User: A binder for this bacterial ACT domain-containing protein faces a chemical problem: the site mixes nonpolar side chains, charged groups and strand backbone, and any polar group that loses its water needs a new partner. How does a minibinder meet those demands?

The target sequence is MMGRKEVSTMKELRFTVKNQPGTLAKVAAALGEERVNIDGIAGVGVEDSGLIRLVTDNPGKARRVLQNLALDFEESEALVIDIPNHPGELTALLDRFANDGINVESCYAGVERNKLVLTVDDIALAKQILRIA

The starting binder is MKSEKELEEIIKEKVKEAKEKSGKKNAFLFYSVDSDGFSLSSEVLLIFEDEKGNFKSEAVKIS

Folding the sequences together gives this model.
Amino acid sequence: MMGRKEVSTMKELRFTVKNQPGTLAKVAAALGEERVNIDGIAGVGVEDSGLIRLVTDNPGKARRVLQNLALDFEESEALVIDIPNHPGELTALLDRFANDGINVESCYAGVERNKLVLTVDDIALAKQILRIA
Amino acid sequence: MKSEKELEEIIKEKVKEAKEKSGKKNAFLFYSVDSDGFSLSSEVLLIFEDEKGNFKSEAVKIS
Repeated sequence: MMGRKEVSTMKELRFTVKNQPGTLAKVAAALGEERVNIDGIAGVGVEDSGLIRLVTDNPGKARRVLQNLALDFEESEALVIDIPNHPGELTALLDRFANDGINVESCYAGVERNKLVLTVDDIALAKQILRIA
Repeated sequence: MKSEKELEEIIKEKVKEAKEKSGKKNAFLFYSVDSDGFSLSSEVLLIFEDEKGNFKSEAVKIS
């Protein structure tokens, strides 16, 4: 059963970039110059646009970097899960969420090997179920 | 260039279409990063459970 030390929350920032070579690297470099840690990042291209999702433990600085780059963005909370890649643990979590009516919207790998980022429709209930603040 | 909300709506509609076509419930989206870590794919994975409880995936082309 997952507990407090295996799950945390982080702010997820979602923003649009031009879908062309080097754009994501430029954003990553700008965050790195300000020493913002990227704990997870993913994206998808939609024609000439790209949607980027990232989680960080320094959302204030990340927000300012994106603003300085004139990037349109939104924020919400995401779950960051420390799973040692054991098959049954993720299934049990997903079943628990489904039983309590929590919809998992998206998922991506964290930068660290054993980390997974999840977004859900009811973060407050998810935090309650997982006994995290 | 589209806004974040416009892109999310496009992705949401494509995923909804894929869920309806697949007939799978409890399906969710998995985003990935390319092999070099900085390229954007035009596909996402729809993750679902099969009848044995194993996770399977199906590629969904967004654009």

Reply: Each candidate is compared with the incumbent, the best design so far. All structures and outcomes here are computed, and none is confirmed by experiment.

User: What does L29V+V33L do to the starting binder?

Reply: Predicted affinity rises, and this candidate becomes the incumbent. In a binder loop, Val33 touches target Ala42, while the longer Leu33 also reaches Ile41. In the binder's first strand, Val29 keeps the backbone hydrogen bond to target Cys107; the one to Glu105 is absent in this model. Extra nonpolar contact may explain the gain, but neither change is tested alone.

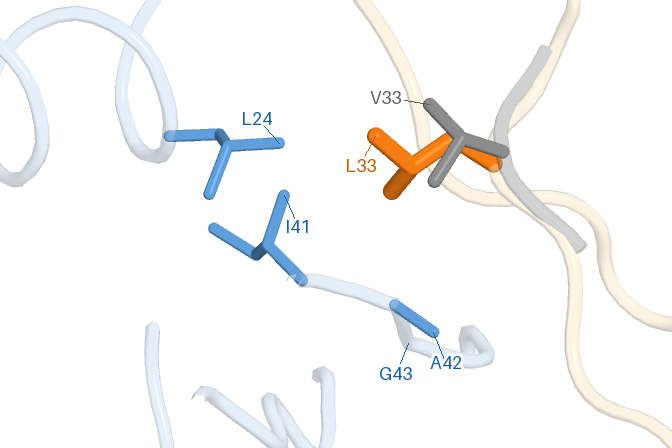
V33L is shown near target Leu24, Ile41 and Ala42, with the old side chain gray, the new one orange and target residues blue. Here and below, any dashes link polar atoms that lie close in one sampled model; only those that persist from model to model count as bonds in the text.

User: What about L40R, in a binder loop?

Reply: Predicted affinity is lower, so Leu40 stays. The leucine rests against target Gly43, Val44, Gly45, Gly50 and Ile52, whereas the arginine candidate cannot be placed reliably. That patch offers no countercharge, so the cost of burying arginine is a likely cause.

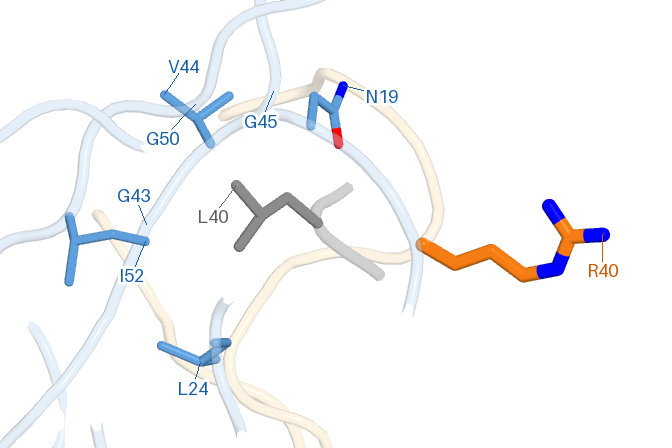
L40R is overlaid on the incumbent's pose, near target Gly43, Val44, Gly45 and Ile52.

User: How does E4V, in the first helix, fare?

Reply: Predicted affinity rises sharply, and the change is carried forward. Binder Glu4 forms a salt bridge with target Arg14 but also sits near the negative Glu74. Valine gives up that bridge and nestles among target Arg14, Phe15, Thr16, Leu51, Asp72, Phe73 and Glu74, with its backbone hydrogen bond switching from Thr16 to Asp72. Elsewhere, binder Glu8 settles against target Arg14, and binder Ser32 gains a backbone bond to target Gly43. Relief of repulsion and the fit of a compact nonpolar group probably outweigh the lost bridge.

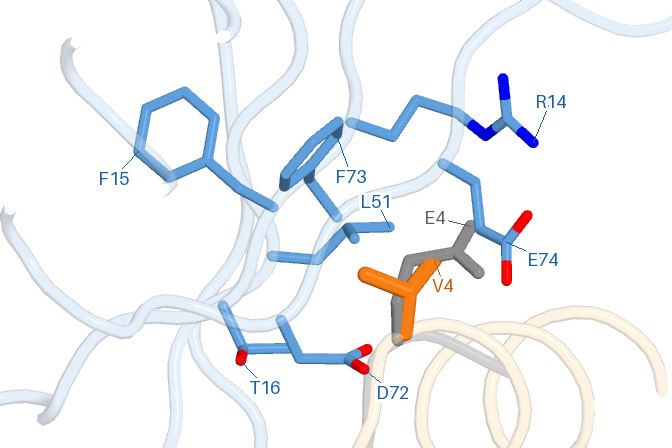
E4V is shown among target Arg14, Thr16, Leu51, Asp72 and Glu74.

User: And F30Y+L40F?

Reply: The pair is predicted to be deleterious and is dropped. Binder Tyr30 meets target Cys107 and Tyr108 just as phenylalanine does. Binder Phe40 reaches target Val17, Asn19 and Leu24 but leaves Gly43 and Gly45, while the binder's Leu7 and Ile11 lose target Gly50 and Leu51, respectively. The larger ring may disturb how the helix sits, though the pairing leaves the cause uncertain.

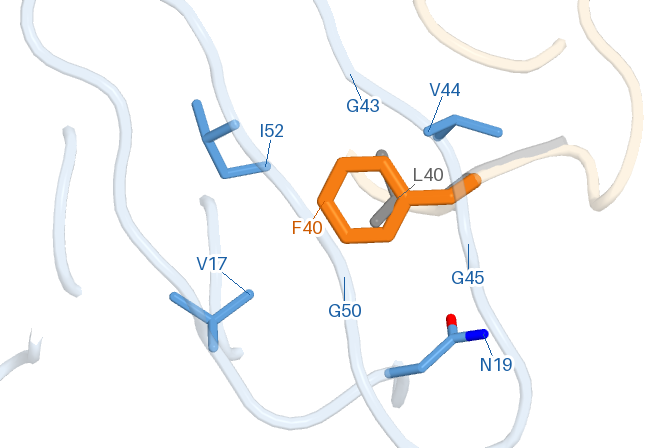
L40F is shown with target Val17, Asn19, Gly43, Gly45 and Ile52.

User: What happens with K5R+I10V in the first helix?

Reply: Predicted affinity is essentially unchanged, and the incumbent stands. Either positive side chain at binder position 5 only grazes target Glu74, and Val10 touches target Val46 as Ile10 does. Binder Lys2 loses a backbone hydrogen bond to target Ser49, with no evident net cost.

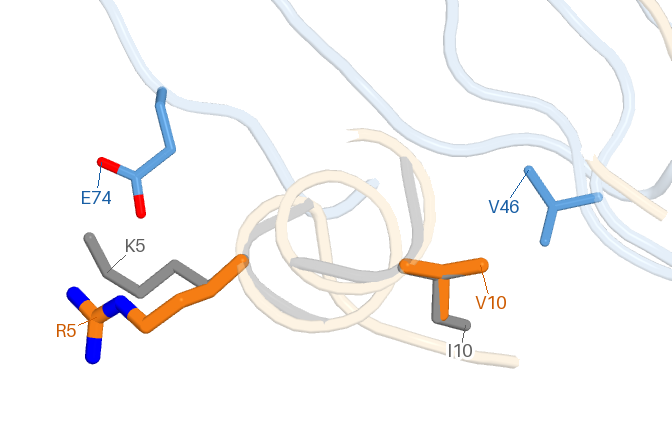
K5R+I10V is shown beside target Glu74 and Val46.

User: What is the effect of F30I+E49N, in the first and second strands?

Reply: Predicted affinity falls steeply, so neither is kept. Binder Phe30 lies against target Cys107 and Tyr108, but isoleucine only brushes Cys107. Binder Asn49 has no lasting contact, which removes both Glu49's hydrogen bond to target Thr91 and its like-charge approach to Asp95. Binder Phe55 also loses target Leu90. The missing aromatic surface is a plausible cause, although position 49 may contribute.

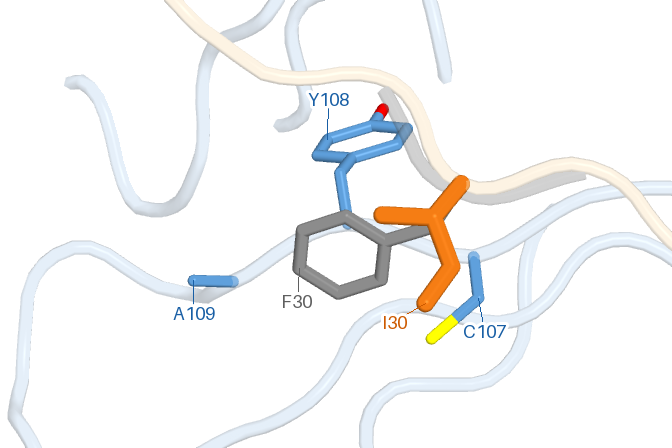
F30I is shown with target Cys107, Tyr108 and Ala109.

User: How about V29L+L40F?

Reply: Predicted affinity is much lower, and the incumbent remains. Binder Leu29 adds contact with target Ser106 and keeps the backbone bonds to Glu105 and Cys107, both of which Val29 makes in the incumbent. Binder Phe40 again trades target Gly43 and Gly45 for Val17, Asn19 and Leu24, now with a backbone hydrogen bond to Asn19. Meanwhile, binder Ile11 loses target Val44 and Leu51. The new contacts may come at the expense of more valuable ones along the helix.

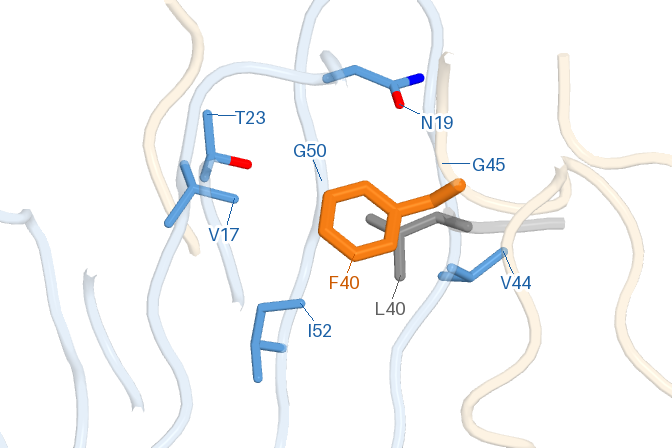
L40F is shown near target Val17, Asn19, Thr23, Val44 and Ile52.

User: What does V4F+V29L give?

Reply: It is predicted to be strongly deleterious and is set aside. In the incumbent, Val4 fits among target Arg14, Phe15, Leu51 and their neighbours, and Val29 pairs with target backbone. The candidate has no dependable modelled arrangement, so its contacts cannot explain the result. Crowding by the ring at position 4 is one possibility.

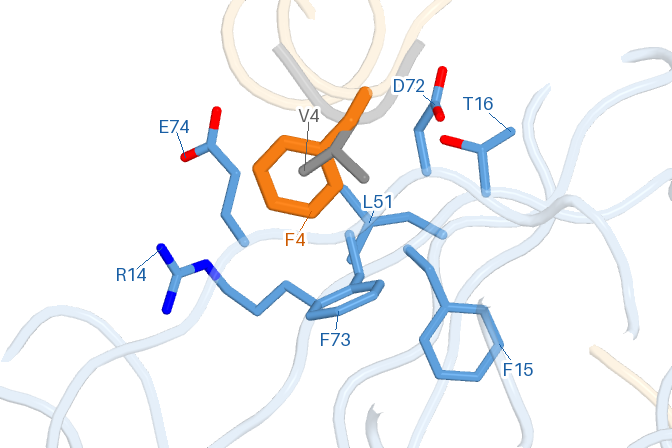
V4F is shown with target Arg14, Phe15, Leu51 and Phe73.

User: And F30Y+G37S?

Reply: Predicted affinity is higher, and both changes enter the incumbent. Binder Tyr30 preserves the ring contact with target Cys107 and Tyr108. In the binder loop, Gly37 skims target Leu24, whereas Ser37 has no consistent partner. Binder Phe28 gains target Glu105, and binder Leu33 loses target Ala42. These small shifts do not clearly explain the gain or assign it to either change.

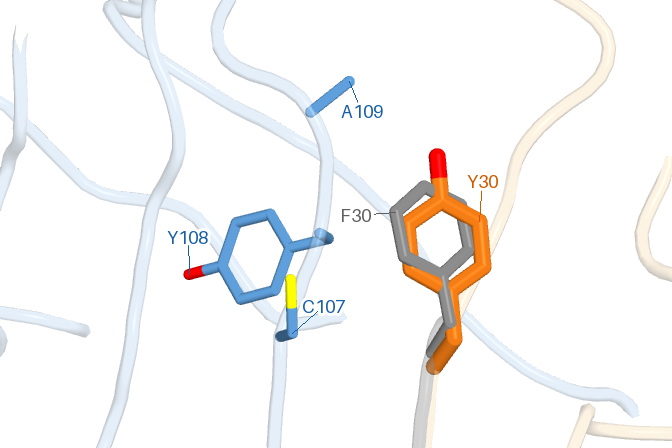
F30Y is shown beside target Cys107, Tyr108 and Ala109.

User: What follows from V4Y+L7W, both in the first helix?

Reply: Predicted affinity falls a long way, so Val4 and Leu7 remain. Binder Tyr4 hydrogen-bonds to target Arg53 and reaches Ile52 but abandons Asp72, Phe73 and Glu74. Binder Trp7 gains target Glu47 while losing Thr16 and Gly50. Binder Lys2 also loses its backbone bonds to target Thr16 and Ser49, suggesting that the added bulk displaces the start of the chain.

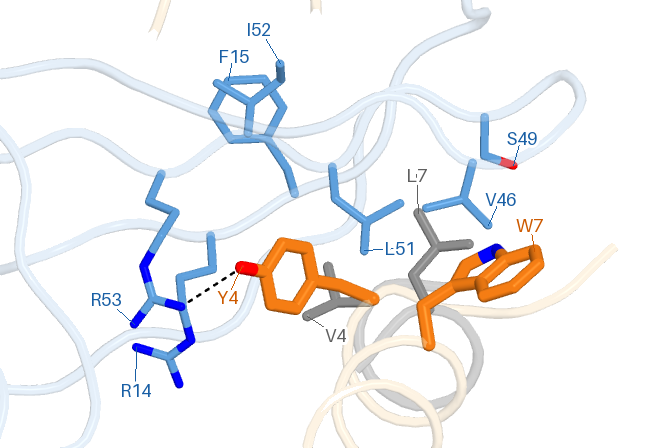
V4Y+L7W is shown among target Arg14, Val46, Ser49, Leu51 and Arg53.

User: How does L7V+L40F compare?

Reply: Its predicted affinity is lower, and it is not adopted. The shorter binder Val7 retains target Thr16, Val46 and Leu51 but no longer reaches Ser49 or Gly50. Binder Phe40 this time keeps leucine's partners and adds target Val17, Asn19 and Gly50. However, binder Val4 loses target Thr16 and Leu51, and binder Ile11 loses target Val44. A looser helix may again be the cost, and either change could cause it.

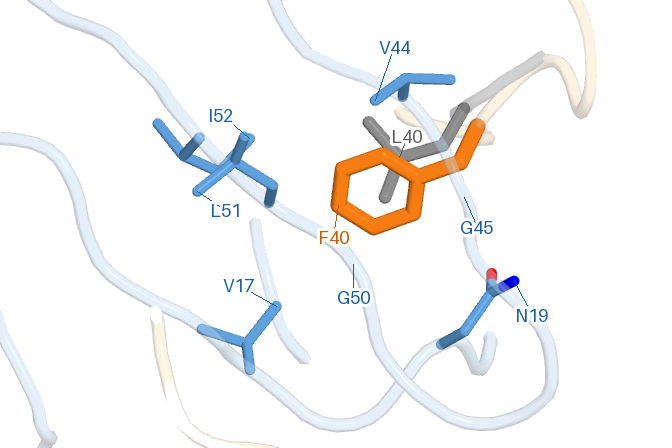
L40F is shown with target Val17, Asn19, Val44, Gly50 and Ile52.

User: What about L40T alone?

Reply: Predicted affinity falls sharply, and leucine is retained. Binder Thr40 still touches target Gly43 and Val44 and forms a hydrogen bond to the Gly45 backbone, but it loses leucine's contact with Ile52. The polar bond apparently cannot replace the nonpolar surface that a longer side chain buries.

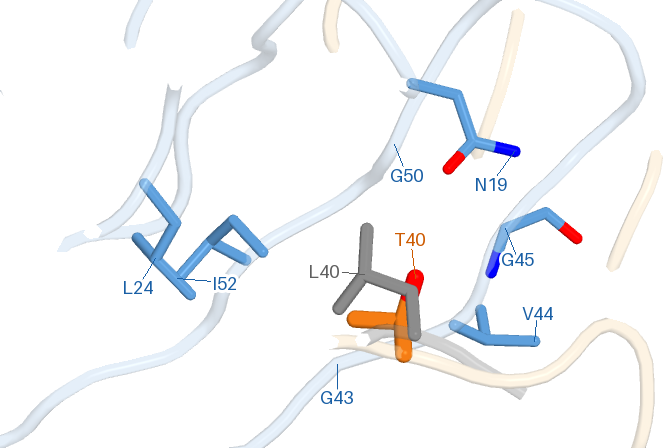
L40T is shown near target Gly43, Val44, Gly45 and Ile52.

User: What does V44R do in the binder's second strand?

Reply: This change is predicted to be highly deleterious, leaving the incumbent in place. Binder Val44 contacts the target's own Val44, and with arginine the prediction settles on no trustworthy complex. A long, charged side chain probably suits this nonpolar contact poorly.

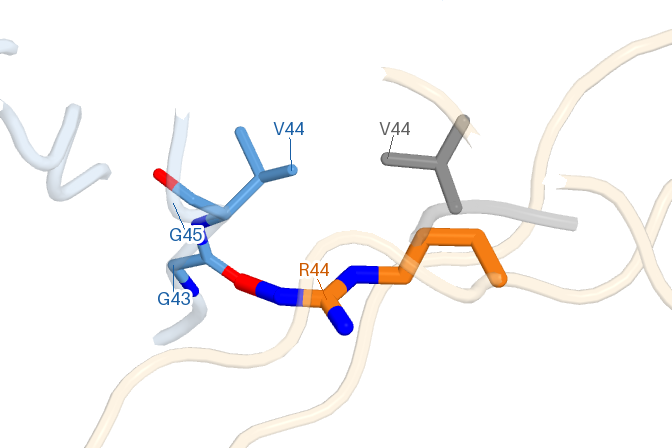
The binder's V44R is shown with target Gly43, Val44 and Gly45.

User: And F28S, in the first strand?

Reply: It is predicted to be neutral, so the incumbent keeps Phe28. The ring touches target Leu94, Val104, Glu105 and Cys107, while serine reaches only Val104. The contacts do not explain why this loss is tolerated, and they show that a well-connected residue can still be dispensable in the predictions.

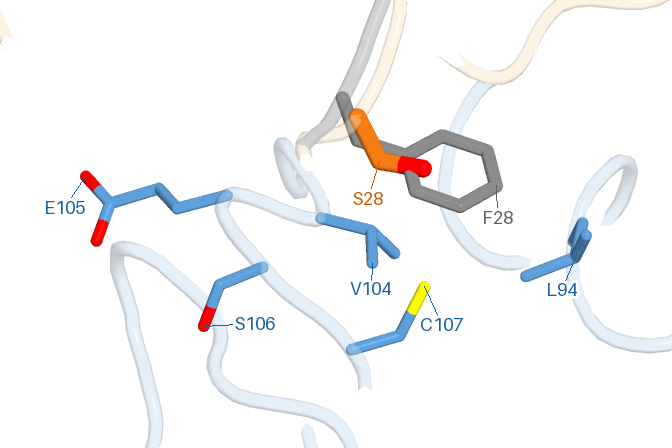
F28S is shown among target Leu94, Val104, Glu105 and Cys107.

User: How does I11L+L40R fare?

Reply: Predicted affinity is far lower, and both changes are discarded. In the incumbent, Ile11 leans on target Val44, Val46 and Leu51, and Leu40 covers target Gly43 through Gly45 and Ile52. The candidate's placement is too uncertain to yield contacts. Since L40R alone already lowers predicted affinity, arginine is a likely contributor, while the effect of I11L is unresolved.

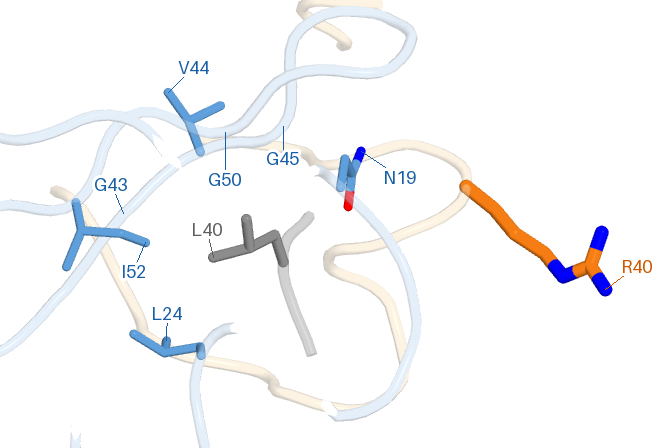
L40R is superimposed on the incumbent's pose, beside target Gly43, Val44, Gly45 and Ile52.

User: What happens with S32F, in the loop after the first strand?

Reply: Predicted affinity stays about level, and Ser32 is kept. Both binder residues make the same backbone hydrogen bond with target Gly43, although binder Phe28 loses target Glu105. An interaction made through the main chain may explain why such different side chains serve equally well.

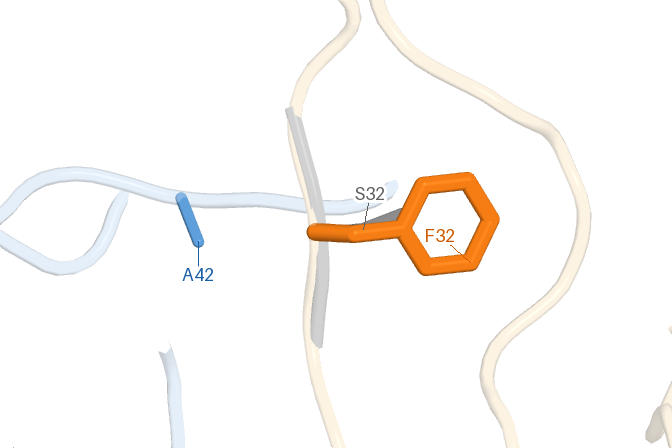
S32F is shown next to target Ala42.

User: Which design is best overall?

Reply: It is the one carrying E4V+L29V+F30Y+V33L+G37S, with a confidently modelled interface and much higher predicted affinity than the start.

Its sequence is MKSVKELEEIIKEKVKEAKEKSGKKNAFVYYSLDSDSFSLSSEVLLIFEDEKGNFKSEAVKIS

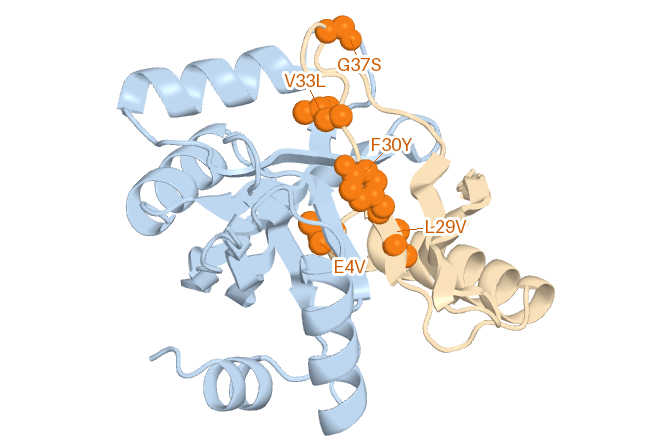
The whole final complex is shown with the target pale blue, the binder pale orange and the side chains that differ from the start as orange spheres.

User: What does this target want from a binder?

Reply: The predictions favor nonpolar side chains of well-matched size, arranged around backbone pairing with target Gly43, Gly45, Glu105 and Cys107. The clearest evidence supports compact, uncharged valine at binder position 4 near target Glu74, leucine at binder position 40 reaching target Ile52, and valine over arginine at binder position 44. Paired changes suggest, less firmly, keeping binder Leu7 and Ile11 against target Val46 and Leu51, and an aromatic ring at binder position 30 against target Tyr108. Binder Val29, Leu33, Tyr30 and Ser37 are supported only in combination, while positions 5, 10, 28 and 32 tolerate the changes tried.

On the binder, the predictions favor avoiding glutamate at position 4, arginine at 40 or 44, and threonine at 40. They also weigh against bulky aromatics at 4, 7 and 40, though these appear only alongside other changes.